The target was glutaredoxin 3: MTKVMMYTLSTCPWCKKTKQWFNDRNIPFDFVDYDKAEKDEQKVIQDRVRKENLTLSFPIVYIDDKVIQGYSPDKYDEMMSKK

The starting antibody Fv, numbered sequentially along each chain: VH: DVQLQESGPSLVKPSQTLSLTCSVTGDLFFRGDLSWIRKFPGNRLEYMGYVNYEGFTDYNPSLKSRISITRDTSKNQYYLDLNSVTTEDTATYYCANHVKGYWGQGTLVTVSA VL: DIVLTQSPATLSVTPGNSVSLSCRASQSVKDGLHWYQQKSHESPRLLIKYATRLESGIPSRFRGRGRGTRFRLSINSVETEDFGMYFCQQVESDHPTFGGGTKLEIK

All structures and binding outcomes here were predicted by computer, not measured.

Round 1 combined heavy-chain F29->K and Y50->F. F29, in CDR-H1, lay against target helix residues Q46, V49 and R50 and loop residues L54 to L56, while Y50, in CDR-H2, only grazed target C12, P13 and W14. The variant's predicted affinity decreased sharply. F50 moved closer to those three, but K29 gave up the ring's packing and hydrogen-bonded to target N53 instead. Lost nonpolar contact may have outweighed the gains.

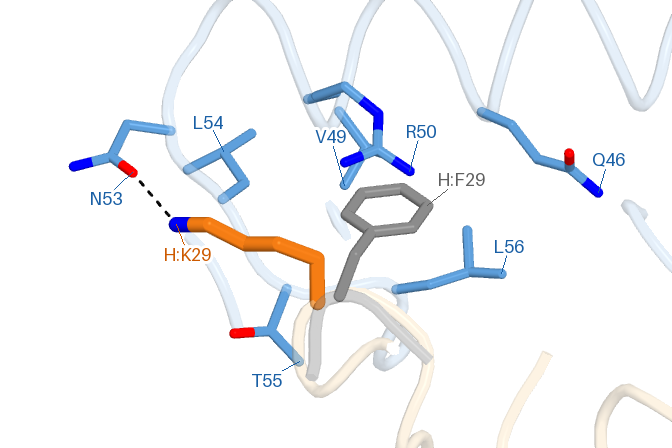
Heavy-chain F29->K beside target Q46, V49, R50 and N53 to L56, with the old side chain gray, the new one orange and the target blue. Throughout, dashed lines are the polar contacts of just the one model drawn; some don't hold up in repeat predictions, and the text doesn't count them.

Round 2 tried heavy-chain F56->H in CDR-H2, where the phenylalanine rested on target W14. With this mutation, the binder was predicted to grip better, and it became the running best. H56 kept W14 and also reached target Y71. A smaller, more polar ring apparently suited these two aromatics, both of which can hydrogen-bond.

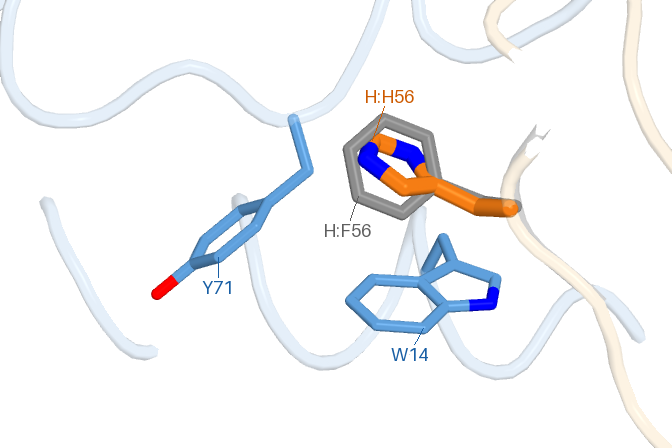
Heavy-chain F56->H with target W14 and Y71.

Round 3 paired heavy-chain D27->G and G32->F in CDR-H1. D27 formed a salt bridge with target R50, and G32 skimmed target T55 to S57. The modelled interface was far worse than that of the running best. No reliable binding arrangement emerged. Removing the charge or crowding a glycine site could each have been responsible.

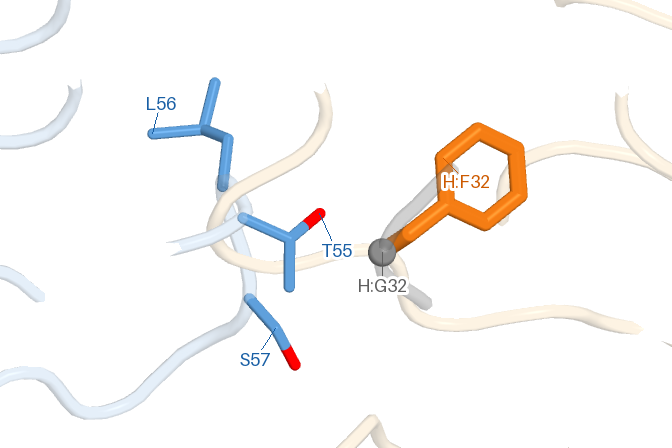
Heavy-chain G32->F, overlaid on the earlier pose, near target T55, L56 and S57.

Round 4 made heavy-chain F29->K alone, replacing the ring that spanned the target's Q46 to L56 patch. Predicted affinity decreased. K29 kept the backbone hydrogen bond with target L56 and added a bond to N53, but the packing was gone. Lysine probably covered V49 and L56 poorly, and its charge was an unlikely partner for R50.

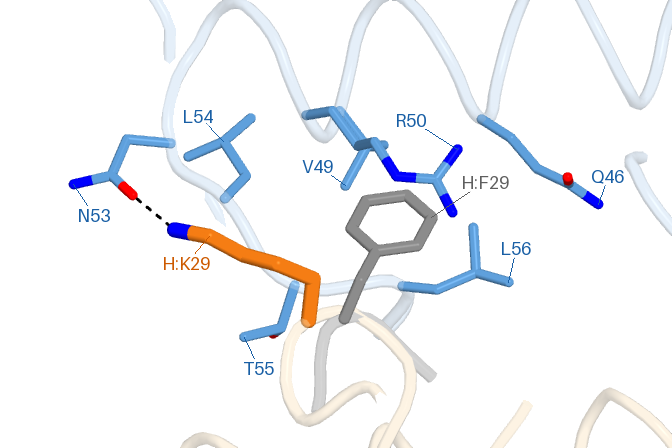
Heavy-chain F29->K among target Q46, V49, R50, N53 and L56.

Round 5 introduced heavy-chain L28->N, D33->S and Y50->W. D33 hydrogen-bonded to target S57, while L28 brushed target T55 and Y50 brushed C12 to W14. The binder was expected to grip far worse. W50 settled against C12 and P13, but S33 hardly reached S57, and heavy-chain F29 lost target L54. Although heavy-chain E54 took over a bond to S57, the shorter residue at 33 may have left this loop poorly supported.

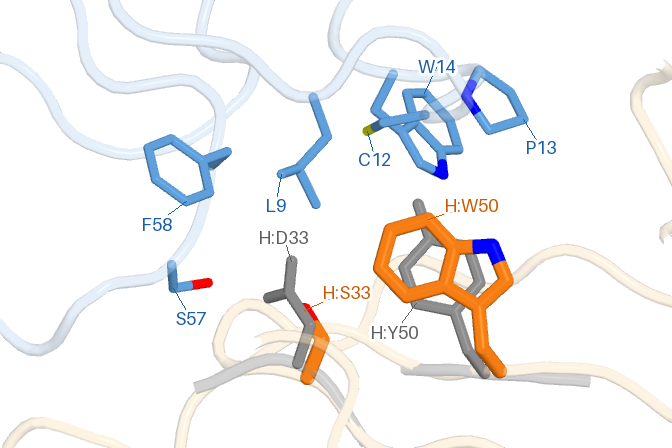
Heavy-chain Y50->W and D33->S with target C12, P13, W14 and S57.

Round 6 combined heavy-chain R31->E, at a residue lying on target T55, with H56->W, at the one touching target W14 and Y71. The predicted interface fell far below that of the running best. E31 made no lasting contact, W56 kept only W14, and neighboring binder residues lost packing on target L54, T55 and S57. The charge reversal, the larger ring or both may have unsettled the fit.

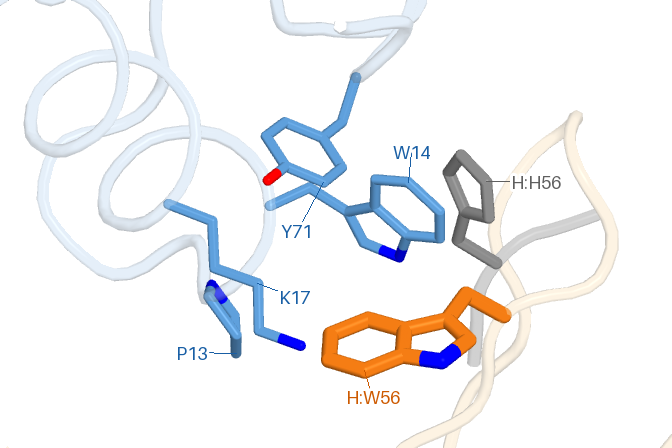
Heavy-chain H56->W near target P13, W14, K17 and Y71.

Round 7 tried heavy-chain F29->L and N52->D. F29 covered the Q46 to L56 patch, and N52, in CDR-H2, lightly touched target W14, S57 and F58. Predicted affinity increased, making this the running best. L29 retained Q46, V49, R50 and L56, dropped L54, and made a backbone hydrogen bond to T55. D52 stayed peripheral. Leucine seemed to preserve the essential nonpolar contact, but neither mutation could be credited alone.

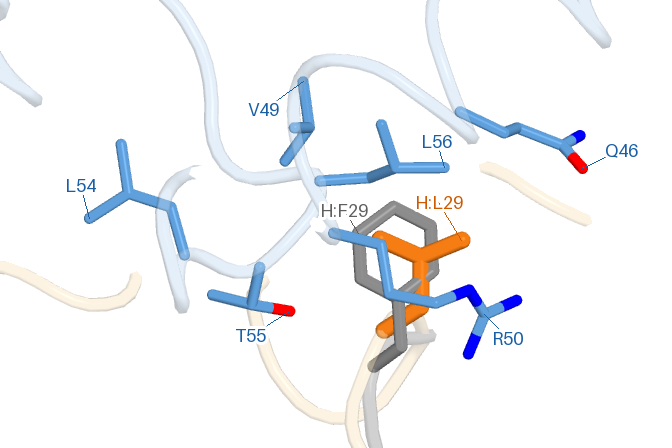
Heavy-chain F29->L against target Q46, V49, R50, T55 and L56.

Round 8 combined heavy-chain L29->F with light-chain S93->D and D94->S in CDR-L3. L29 sat against target Q46, V49, R50 and L56, S93 had no persistent partner, and D94 formed a salt bridge with target K16. The modelled grip was much worse. F29 regained its wider packing and S94 met target P13, but D93 only brushed K16, and heavy-chain Y53 lost its backbone bond to target S57. Shifting the acid by one position apparently failed to replace the salt bridge.

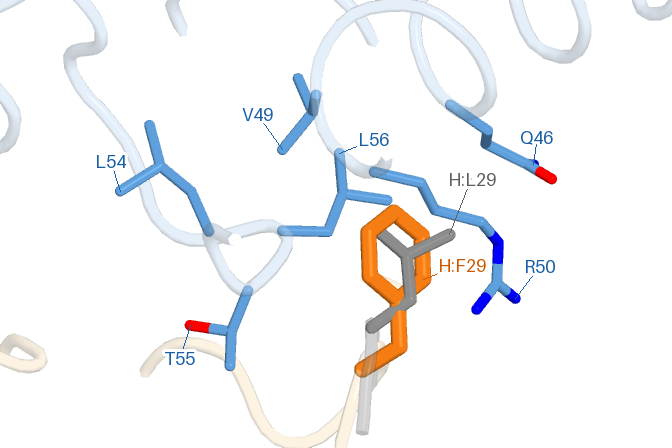
Heavy-chain L29->F with target Q46, V49, R50 and L54 to L56.

Round 9 made heavy-chain L29->F, D33->M and H98->I. L29 held the same patch, D33 hydrogen-bonded to target S57, and H98, in CDR-H3, grazed target L9. The predicted interface was better than that of the running best, and all three mutations were carried forward. M33 gave up the hydrogen bond but packed against target L9, S57 and F58. F29 recovered L54, while I98 still only grazed L9. Broader nonpolar contact was a plausible cause, though no mutation was isolated.

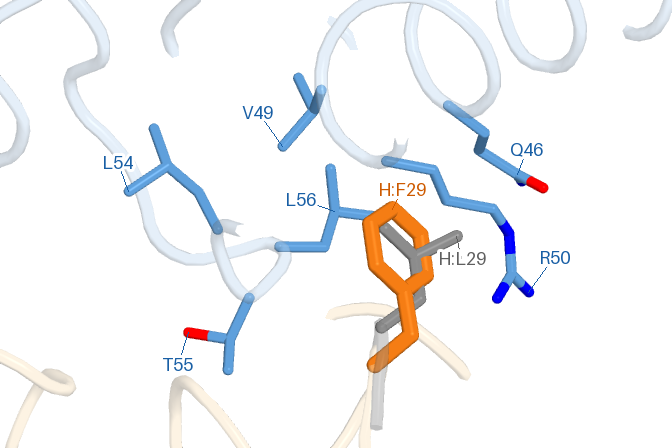
Heavy-chain L29->F beside target Q46, V49, R50 and L54 to L56.

Round 10 paired heavy-chain F30->P and E54->Q. F30 leaned on target Q46 and L56, and E54 on the target strand residue Q69. Predicted affinity decreased steeply. The variant could not be placed on the target with confidence. Proline, which removes the aromatic ring and constrains the CDR-H1 backbone, was the likelier culprit.

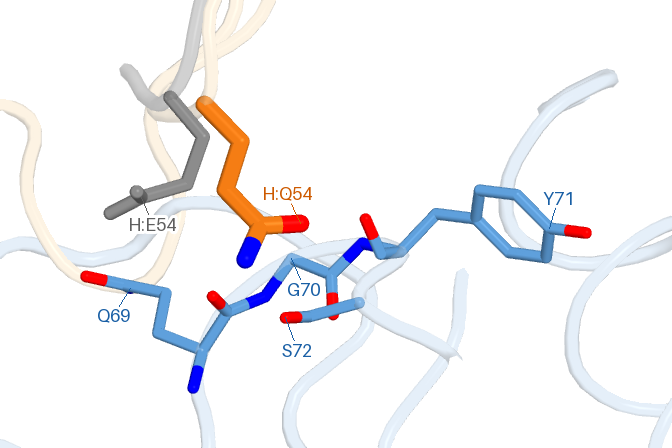
Heavy-chain E54->Q, overlaid on the earlier pose, near target Q69 to S72.

Round 11 introduced heavy-chain F29->Y, F30->L and H56->L. The two phenylalanines shared target Q46 and L56, while H56 touched target W14 and Y71 and by now hydrogen-bonded to the Y71 backbone. The binder was predicted to grip far worse. Its position on the target was uncertain, perhaps because two contact areas were disturbed at once.

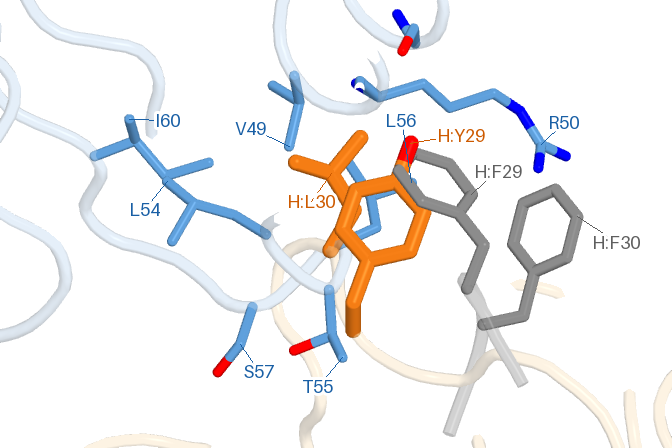
Heavy-chain F29->Y and F30->L, overlaid on the earlier pose, with target Q46, V49, R50 and L56.

Round 12 tested light-chain D94->S alone. In this running best, D94 had no consistent target contact. The computed interface was far worse than that of the running best. S94 touched target P13, while heavy-chain F29, R31 and H56 each lost an interaction. The local contacts did not explain so large a drop, though the acid may have offered a looser attraction to target K16.

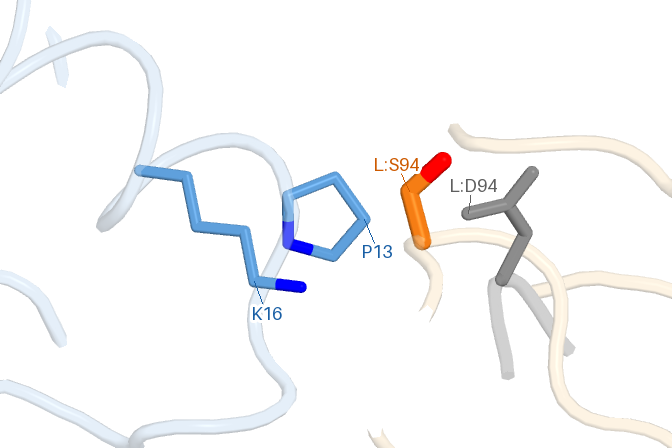
Light-chain D94->S near target P13 and K16.

Round 13 combined heavy-chain F29->M and M33->L with light-chain K49->H. F29 covered its usual patch, M33 reached target L9, S57 and F58, and the framework residue K49 brushed target D35. Predicted affinity decreased. M29 lost L54 and T55, L33 lost F58, and H49 remained marginal. Both heavy-chain replacements were still nonpolar, which suggested that shape and reach mattered too.

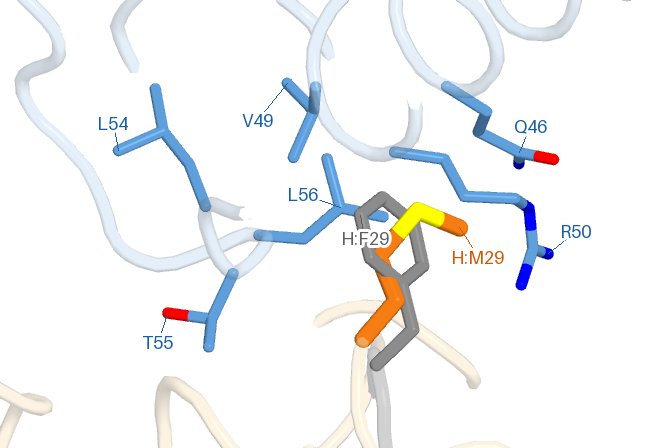
Heavy-chain F29->M against target Q46, V49, R50 and L54 to L56.

Round 14 made heavy-chain F30->L, D52->N and H56->L. F30 touched target Q46 and L56, D52 skimmed S57 and F58, and H56 engaged W14 and Y71. The binder was expected to grip worse. L30 only grazed L56, and N52 changed little. L56 of the heavy chain kept both aromatic neighbors, but its side chain could not bond to the Y71 backbone. That loss and the thinner packing at 30 may both have contributed.

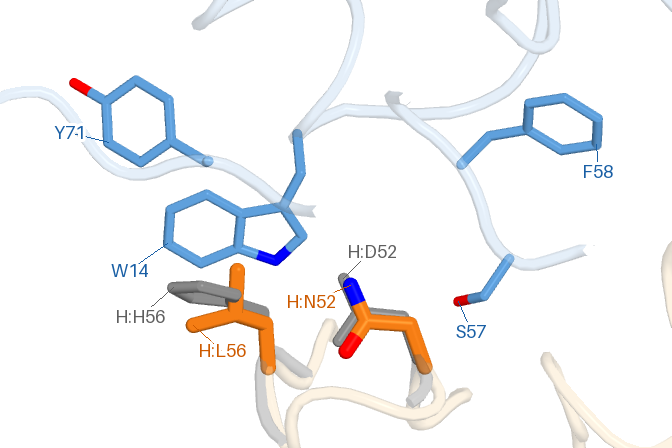
Heavy-chain H56->L and D52->N with target W14, S57, F58 and Y71.

Round 15 tried heavy-chain F29->Y, R31->F and Y53->F. F29 spanned the Q46 to L56 patch, R31 and Y53 lay on target T55, and Y53 made a backbone bond to S57. The predicted interface was much poorer than that of the running best. F53 kept its contacts, but F31 found no stable partner. Y29 bonded to the Q46 backbone and stopped packing on L54 to L56, and heavy-chain M33 and V99 lost target F58. The added hydroxyl may have drawn the ring away from the loop.

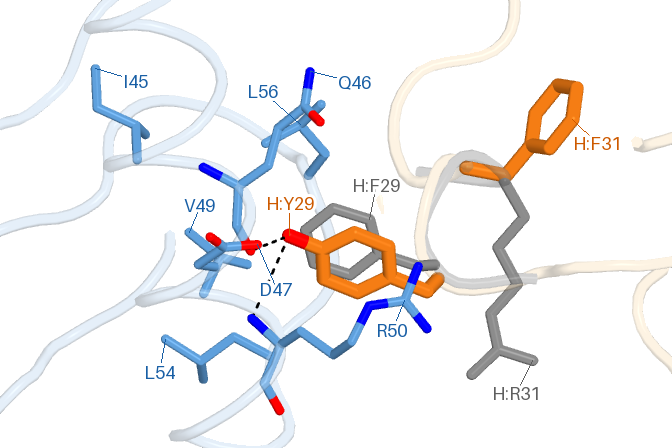
Heavy-chain F29->Y and R31->F near target Q46, V49, R50, L54 and L56.

Round 16 combined heavy-chain R31->P and Y50->F with light-chain D31->S in CDR-L1. R31 touched target T55, Y50 touched P13, and D31 formed a salt bridge with K36. Predicted affinity decreased greatly. No dependable complex was modelled. A proline in CDR-H1 and the removal of a charge pair were both plausible causes.

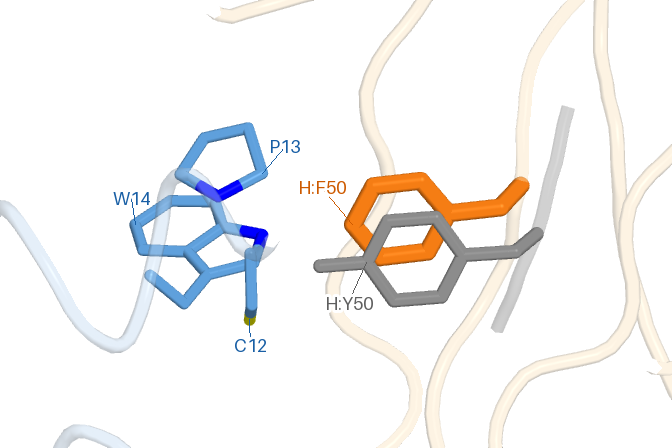
Heavy-chain Y50->F beside target C12, P13 and W14.

Round 17 introduced heavy-chain F29->L with light-chain K49->D and Y50->F. F29 held its patch, K49 grazed target D35, and light-chain Y50, in CDR-L2, lay on target D35 and K36 and hydrogen-bonded to D35. The predicted grip was about the same, so the running best stood. F50 kept the packing without the bond, and D49 had no regular partner. New hydrogen bonds from the backbones of heavy-chain L28, L29 and G32 to target T55, and from light-chain R53 to the D35 backbone, may have offset the losses.

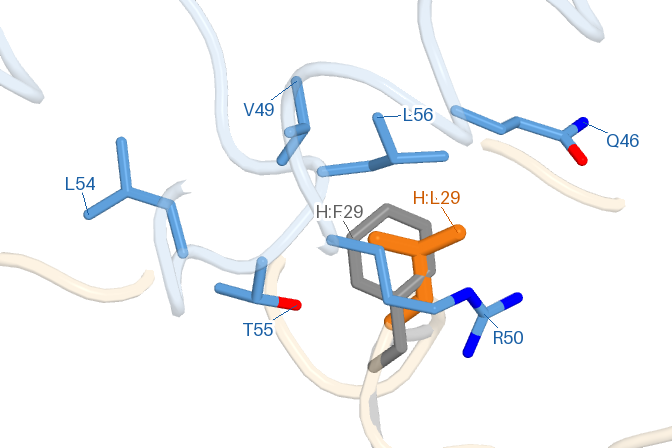
Heavy-chain F29->L with target Q46, V49, R50 and L54 to L56.

The overall best came from round 9 and carried heavy-chain D33->M, N52->D, F56->H and H98->I. It was predicted to bind far better than the start, with a confidently modelled interface.

Its sequence: VH: DVQLQESGPSLVKPSQTLSLTCSVTGDLFFRGMLSWIRKFPGNRLEYMGYVDYEGHTDYNPSLKSRISITRDTSKNQYYLDLNSVTTEDTATYYCANIVKGYWGQGTLVTVSA VL: DIVLTQSPATLSVTPGNSVSLSCRASQSVKDGLHWYQQKSHESPRLLIKYATRLESGIPSRFRGRGRGTRFRLSINSVETEDFGMYFCQQVESDHPTFGGGTKLEIK

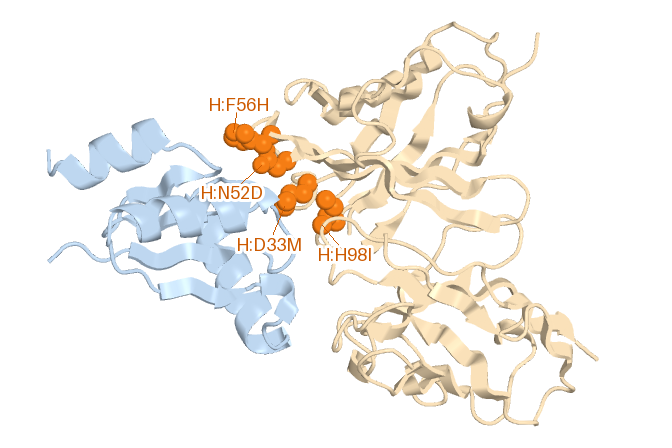
The final complex, with the target pale blue, the binder pale orange and side chains that differ from the start as orange spheres.

The predictions favored nonpolar CDR-H1 side chains against the target's Q46 to R50 helix and L54 to F58 loop: phenylalanine or leucine at heavy-chain 29, phenylalanine at 30, and methionine at 33, reaching target L9 and F58. They favored histidine at heavy-chain 56, where it could meet target W14 and Y71 and bond to the Y71 backbone. They also supported keeping acids at heavy-chain 27 and light-chain 31, opposite target R50 and K36, and at light-chain 94, near K16.

The clearest mutations to avoid were lysine at heavy-chain 29 and serine at light-chain 94, each predicted to weaken binding by itself. Tyrosine at heavy-chain 29, proline at 30 or 31, and phenylalanine at 32 appeared only in much poorer variants, but always alongside other mutations, so the case against them was less direct.